# Mutating a minibinder against a CarD family regulator

The target is a CarD family transcriptional regulator from Caldimicrobium.

Target sequence: MFKIGDVVVYPGCGIGRILSIEEKVIEGKTFKTYIFKLLDSETEFFIPLDSIHRVGLRPIISREEVERVYQILAQDEVHLPNGNWNKRYKEYTEKLKSGDIFVLATLLRELSEIAKTKPLSFGEKKIFERAKELLVKELSFCEDCTSEEIEIKVKELLNL

Starting minibinder: MSKEERIEKIVDKLLKENPDSITIFLFDKDGDPIGLQVKNSKNKKEARKIIFSFLEKFFDELQ

Predicted starting complex, target first:
Amino acid sequence: MFKIGDVVVYPGCGIGRILSIEEKVIEGKTFKTYIFKLLDSETEFFIPLDSIHRVGLRPIISREEVERVYQILAQDEVHLPNGNWNKRYKEYTEKLKSGDIFVLATLLRELSEIAKTKPLSFGEKKIFERAKELLVKELSFCEDCTSEEIEIKVKELLNL
Amino acid sequence: MSKEERIEKIVDKLLKENPDSITIFLFDKDGDPIGLQVKNSKNKKEARKIIFSFLEKFFDELQ
Repeated sequence: MFKIGDVVVYPGCGIGRILSIEEKVIEGKTFKTYIFKLLDSETEFFIPLDSIHRVGLRPIISREEVERVYQILAQDEVHLPNGNWNKRYKEYTEKLKSGDIFVLATLLRELSEIAKTKPLSFGEKKIFERAKELLVKELSFCEDCTSEEIEIKVKELLNL
Repeated sequence: MSKEERIEKIVDKLLKENPDSITIFLFDKDGDPIGLQVKNSKNKKEARKIIFSFLEKFFDELQ
């Protein structure tokens, strides 16, 4: 259960703050909802308290988790993917949708290692850029740094 | 037509008339709502991206 002022992640949609917990009357029914505002836009989400697990709403990662993300990005042990592109693409999109920061970090590490031996395909590049965008956005908030500063750090850890 | 193309068309129609704000409520099979409100956004590219993501995520959760 989140509290007012908590910073939370809505996987796929962004990072925001719990502004309030309100009772909303919609089509004659009353719902107890979080009002969740994105940090970088004038967008609010209305999420019933009972729906937070279904939506995948989670707290922003901790300092310890940030360090684990960096460790994953810097790891030398990388399992190179095999299988045809259709299977790999499906797996990549599922990983992106999970919103799991460690899964995203692992994905970036794997794709960066592929990129060192041959150029990424158009589809691989799209997956890489999306995973990087999501990861950098959360890390920049956690470390109170600009996205550019975090991108530089991520690039250094990936040896790009 | 793919799901992504269908969602893009919906977003295009929503933003076509340059509304001051957009509020969307989507209800699941149990009647529980999830809502999004985009207020007075001059950044239509960002508004489009957020609305697309919201709709896409909801449709993935249906079924």

Every structure and outcome here is computed rather than measured, with binding predicted from how a model scores the interface.

## L to R at position 36, D to R at position 60

L36, on the binder's second strand, rests against target F45, while D60, on its second helix, forms a salt bridge with target K97. What happens when both become arginine?

The mutant ranks far worse, so the starting sequence remains the working design. The model cannot place it reliably. Plausibly, one arginine brings charge onto a hydrophobic patch while the other turns attraction to K97 into repulsion.

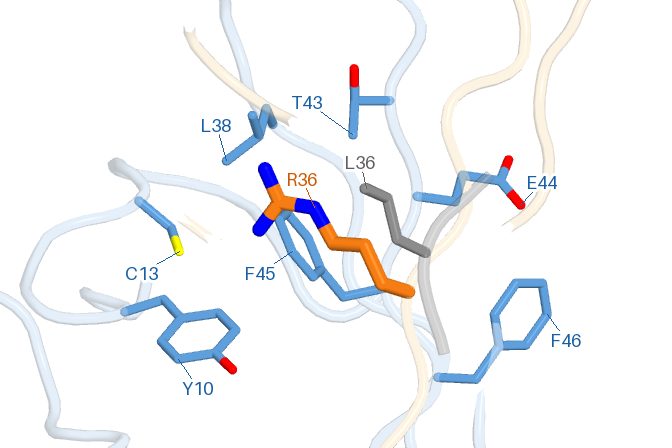
L to R at position 36, overlaid on the earlier pose near target T43 and F45, with the old side chain gray, the new one orange and target residues blue. Only one of the repeated predictions is pictured each time, with dashes for its possible hydrogen bonds; the discussion ignores those that don't recur across predictions.

## P to S at position 33, I to Q at position 34

On the binder's second strand, P33 nestles among target I26, F31 and P48, and I34 touches target V55. How do polar replacements fare?

They are predicted to weaken binding and are dropped. No dependable bound structure emerges, but serine and glutamine probably cover these nonpolar groups less well.

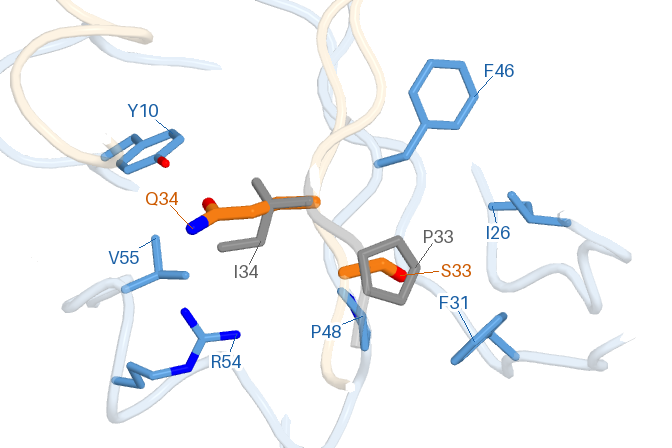
P to S at position 33 and I to Q at position 34, overlaid on the earlier pose near target I26, F31, P48 and V55.

## E to F at position 56, K to M at position 57

In the binder's second helix, E56 has no lasting partner, while K57 touches target Y10 and hydrogen-bonds to the backbone of target V55. What follows from making both hydrophobic?

The modelled interface improves greatly, and this mutant becomes the working design. F56 lies against target T93 and L96, and M57 against target P11, G12 and K97. Burying this surface likely outweighs the lost bonds, including those from binder K39 to target E42 and E44, though neither mutation can be credited alone.

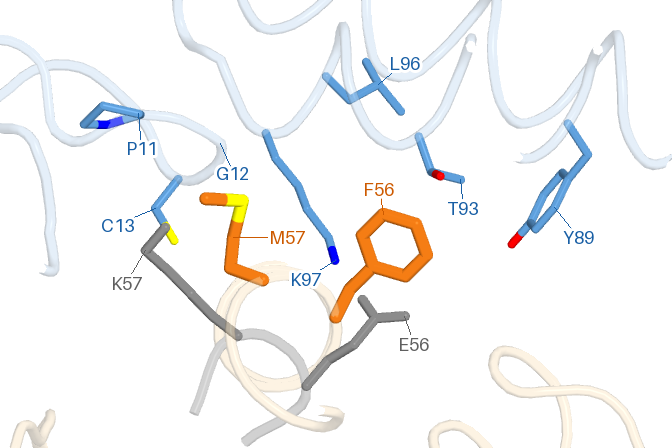
E to F at position 56 and K to M at position 57, with target P11, G12, T93, L96 and K97.

## S to L at position 41, A to V at position 47

Neither S41, in a binder loop, nor A47, in its second helix, consistently touches the target. Does enlarging them matter?

The mutant is inferior by the score and is set aside. Neither new side chain engages the target, although binder N40 now meets target E42. The contacts do not explain the decline.

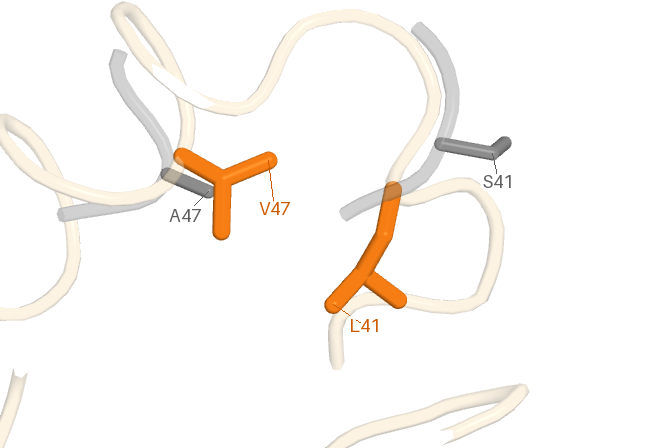
S to L at position 41 and A to V at position 47, with no target residue near enough to draw.

## F to W at position 59, E to D at position 61

In the binder's second helix, F59 has no regular target contact and E61 pairs with target R54. What do a larger ring and a shorter acid do?

The ranking is essentially unchanged, and the working design stays. W59 also lacks a partner, and D61 preserves the salt bridge, suggesting that either acid can serve here.

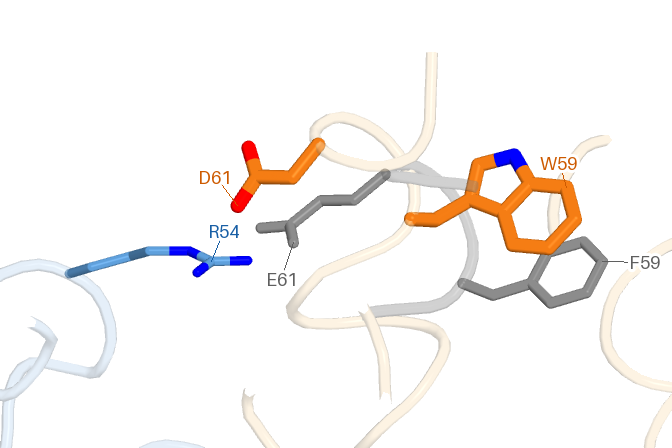
F to W at position 59 and E to D at position 61, with target R54.

## E to R at position 8, G to E at position 35

E8, in the binder's first helix, pairs with target K126, and G35, in its second strand, hydrogen-bonds backbone to backbone with target F46. What comes of reversing one charge and adding another?

The mutant is expected to be a much weaker binder and is discarded. Its placement is uncertain. R8 may repel K126, and a side chain at position 35 may crowd the strands where glycine lets them approach closely.

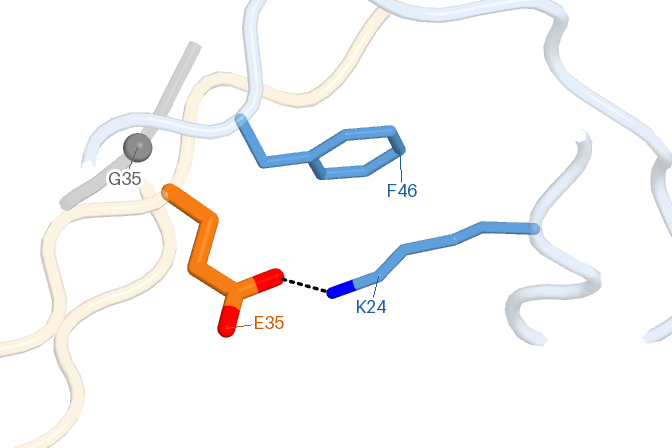
G to E at position 35, with target K24 and F46.

## K to E at position 3, L to I at position 36

K3, in the binder's first helix, sits near the similarly charged target K97, and binder L36 touches target T43 and F45. How do an acid and an isomer of leucine compare?

This mutant ranks better and becomes the working design. E3 forms a salt bridge with K97, while I36 keeps leucine's partners. Turning repulsion into attraction is the more visible explanation, but isoleucine's preference for strands could also contribute.

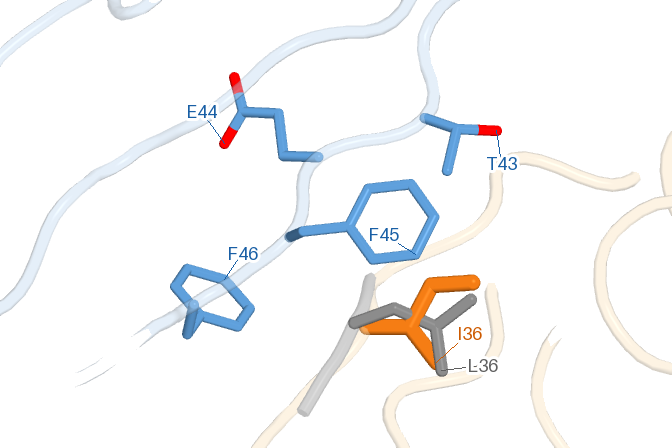
L to I at position 36, with target T43 and F45.

## S to V at position 53, F to Y at position 56

Along the binder's second helix, S53 grazes target G12 and C13, while F56 contacts target T93, L96, K97 and R130. What if the first loses its hydroxyl and the second gains one?

The modelled interface deteriorates, so neither mutation is kept. V53 meets C13, but Y56 lacks the contacts with L96 and R130, and binder E3 and E8 lose their salt bridges. The added hydroxyl may shift the ring, or valine may crowd the helix.

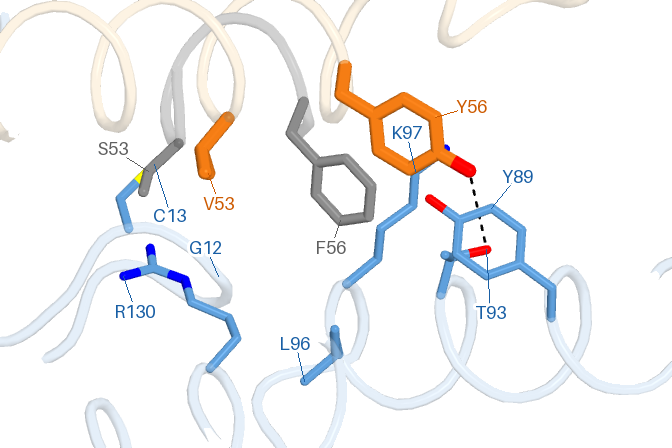
S to V at position 53 and F to Y at position 56, with target C13, T93, L96 and K97.

## E to K at position 4, F to P at position 56

Binder E4, in the first helix, pairs with target K126, and binder F56 covers the patch around target L96. How do lysine and proline behave here?

They are predicted to weaken binding sharply and are rejected. Neither holds a target contact, and the salt bridges from binder E3 and E8 disappear. Lysine probably suits its basic neighbourhood poorly, while proline removes the aromatic ring and may distort the helix.

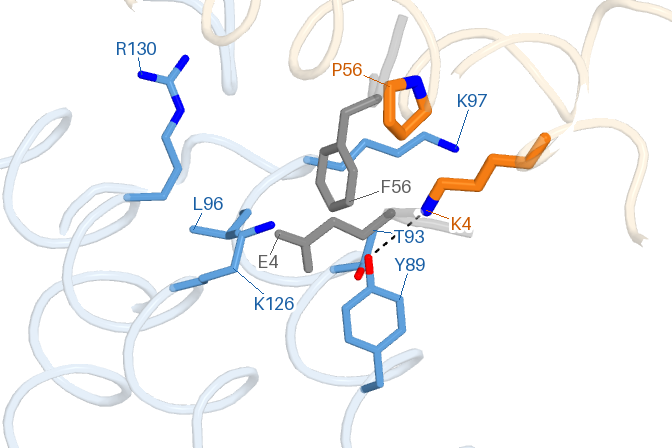
E to K at position 4 and F to P at position 56, with target T93, L96, K97 and K126.

## L to Q at position 26, Q to R at position 37

L26, on the binder's first strand, has a backbone hydrogen bond with target R54. Binder Q37 pairs with the backbone of target E44 and touches target F46. What do glutamine and arginine change?

The mutant ranks worse and is not carried forward. R37 keeps those contacts and adds a salt bridge with E44, but binder positions 26, 32 and 34 lose contacts with R54. Those losses may outweigh the new charge pair.

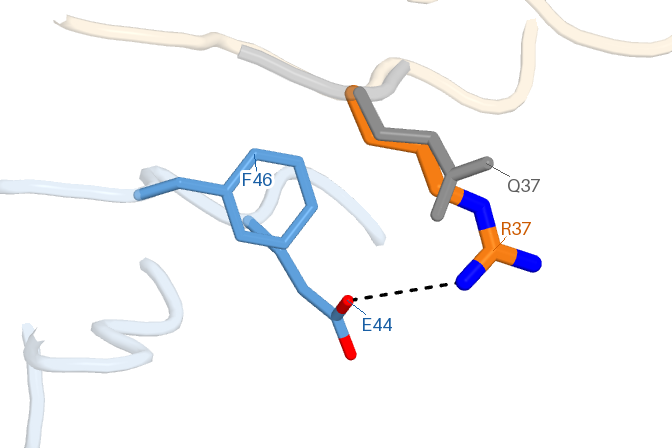
Q to R at position 37, with target E44 and F46.

## F to D at position 56, E to W at position 61

Binder F56 lies over target T93 and L96, and binder E61 pairs with target R54. Can the aromatic site take an acid, and the acidic site an aromatic?

The result is expected to be a weaker binder, leaving the working design in place. D56 pairs with target K97 as binder E3 loses that bridge, and W61 leans on target R54 and V55. These contacts seemingly cannot replace the original ring and charge pairs.

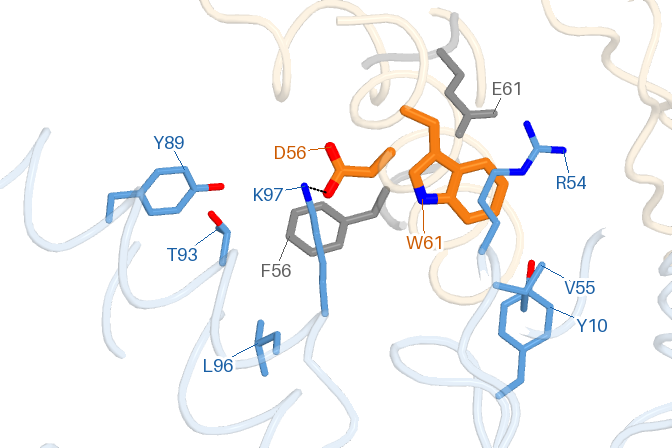
F to D at position 56 and E to W at position 61, with target R54, V55, L96 and K97.

## F to E at position 27, F to Y at position 54

F27, on the binder's first strand, touches target I26 and E27, while F54, on its second helix, meets target F45. What does added polarity do?

The mutant is far inferior by the score and is dropped. The new glutamate loses I26 and sits near the like charge of target E27, a plausible penalty. Y54 still meets F45, although its hydroxyl could carry a cost too.

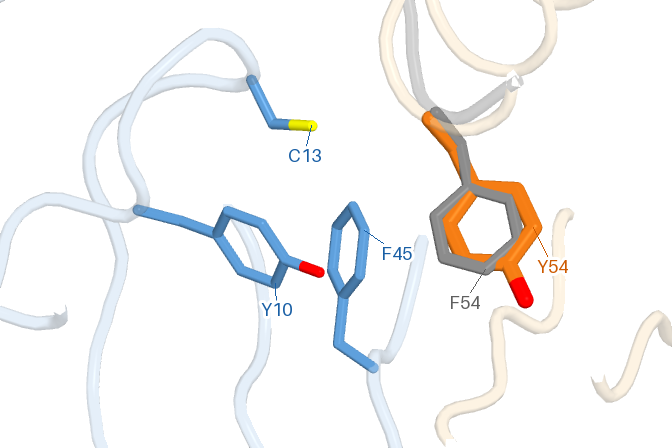
F to Y at position 54, with target Y10, C13 and F45.

## D to E at position 32, M to P at position 57

D32, on the binder's second strand, makes a backbone hydrogen bond with target R54, and binder M57 contacts target P11, G12 and K97. How do a longer acid and a proline fare?

The pair ranks worse and is not retained. E32 adds contacts with target F31 and S51 but approaches the negative target D50, while P57 only brushes K97. Lost packing, helix strain and repulsion are all possible causes.

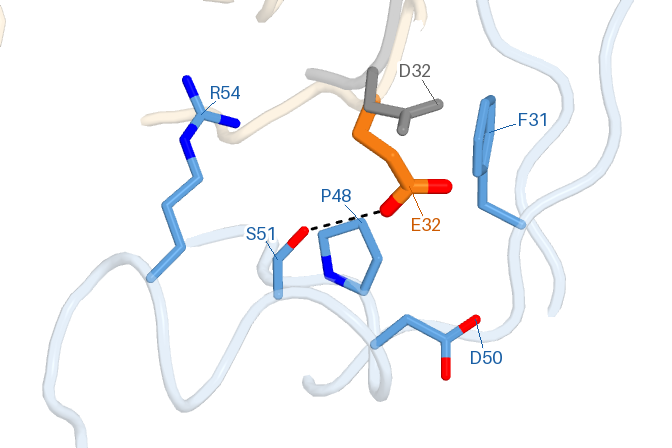
D to E at position 32, with target F31, D50, S51 and R54.

## E to D at position 4, F to W at position 59

Binder E4 forms a salt bridge with target K126, while binder F59 has no consistent partner. What happens when the acid shortens and the ring grows?

The change is predicted to strengthen binding, and both mutations enter the working design. D4 touches and hydrogen-bonds to target Y89 and pairs with target R130. Binder E46 gains a bridge to target K137, while binder E8 loses its own to K126. D4 is the likelier contributor, since W59 stays off the target and also appears in the earlier neutral mutant, but neither is tested alone.

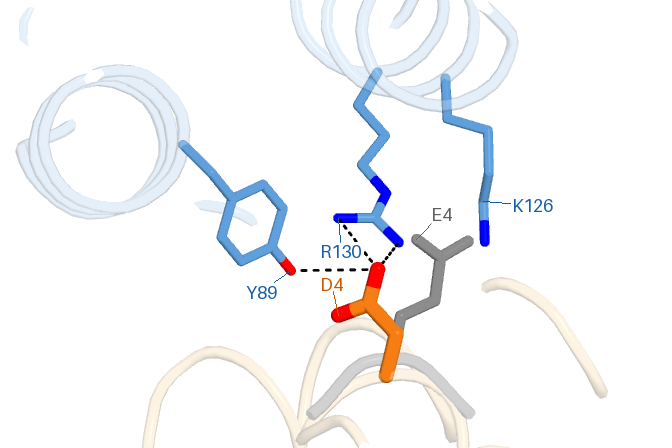
E to D at position 4, with target Y89, K126 and R130.

## F to M at position 27, F to E at position 56

Binder F27 contacts target I26 and E27, and binder F56 contacts target T93, L96 and K97. What happens with flexible side chains in place of both rings?

The modelled interface deteriorates markedly, and the working design stands. M27 just skims I26, E56 retains only a backbone hydrogen bond with K97, and binder E3 and D4 lose their salt bridges. Broad aromatic faces probably cover these patches in a way the replacements cannot.

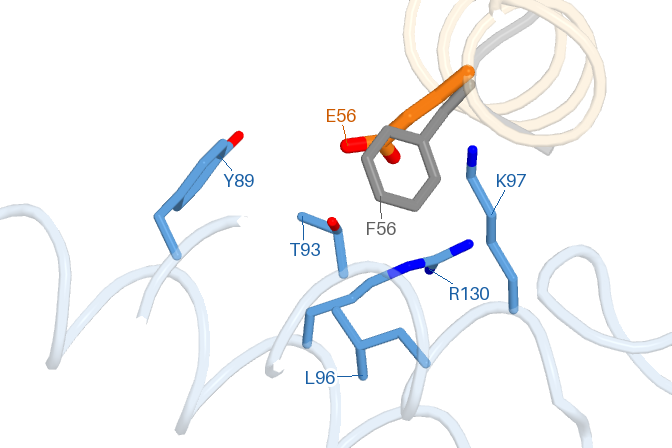
F to E at position 56, with target T93, L96 and K97.

## Q to R at position 37, S to D at position 53

Binder Q37 bonds to the backbone of target E44 and rests on target F46, while binder S53 touches target C13. What is the effect of charging both positions?

The mutant ranks far worse and is discarded. R37 now has no stable target contact, and D53 pairs with target R130 but lies near the negative target E133. Because arginine preserves the strand contacts in an earlier mutant, their loss here may reflect a shift of the binder caused by this combination.

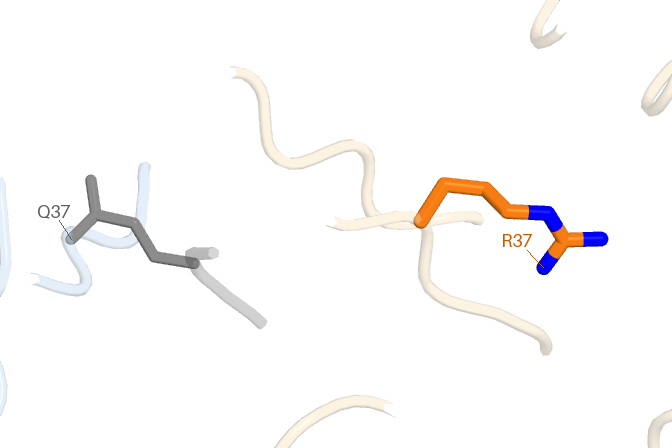
Q to R at position 37, with the old binder overlaid on the new pose and no target residue near enough to draw.

## D to T at position 28, S to D at position 53

D28, on the binder's first strand, forms a salt bridge with target R54, and binder S53 sits against target C13. What if the negative charge moves from one site to the other?

This mutant is expected to be a weaker binder and is not adopted. T28 touches R54 without the charge pair, D53 bridges to target R130, and binder E46 loses its bridge to target K137. Both D53 mutants lose that last bridge, hinting that aspartate here disturbs the helix's other contacts.

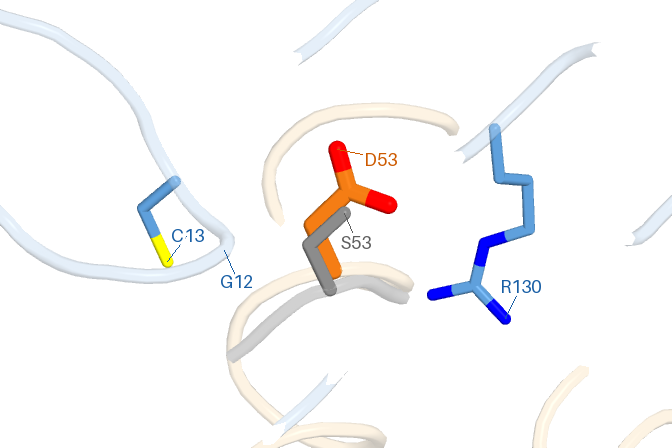
S to D at position 53, with target G12, C13 and R130.

## The resulting design

The best design overall comes from the mutant with E to D at position 4 and F to W at position 59. It also carries K to E at position 3, L to I at position 36, E to F at position 56 and K to M at position 57. It ranks far better than the start, and its interface is modelled with confidence.

Final sequence: MSEDERIEKIVDKLLKENPDSITIFLFDKDGDPIGIQVKNSKNKKEARKIIFSFLFMFWDELQ

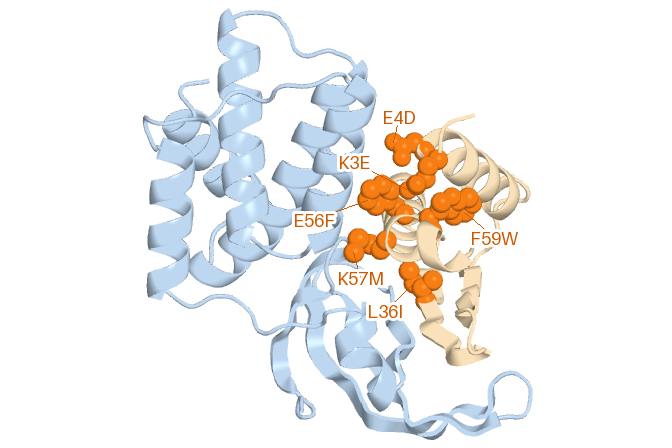
The whole final complex, with the target pale blue, the binder pale orange and side chains that differ from the start as orange spheres.

## What this target wants from a binder

The predictions favor a binder strand paired with the backbone of target E44 and F46, with glycine at binder position 35 and glutamine at 37. Around it they favor nonpolar side chains: binder F25, F27 and P33 against target I26, and binder I36 and F54 against target F45. On the second helix, the largest gain comes from binder F56 and M57 together, covering target P11, G12, T93, L96 and K97.

They also favor acids facing the target's basic residues: binder E3 and D60 toward K97, binder D4 toward R130, and binder D28 and an acid at position 61 toward R54. Binder position 53 fares best as a small serine.

Since the mutations come in pairs, individual penalties are inferred. The predictions argue against charged or polar groups on the hydrophobic patches, basic residues facing target K97 or K126, proline within the second helix, and replacing binder F56, even with tyrosine. They do not favor a new salt bridge that costs established packing or strand pairing.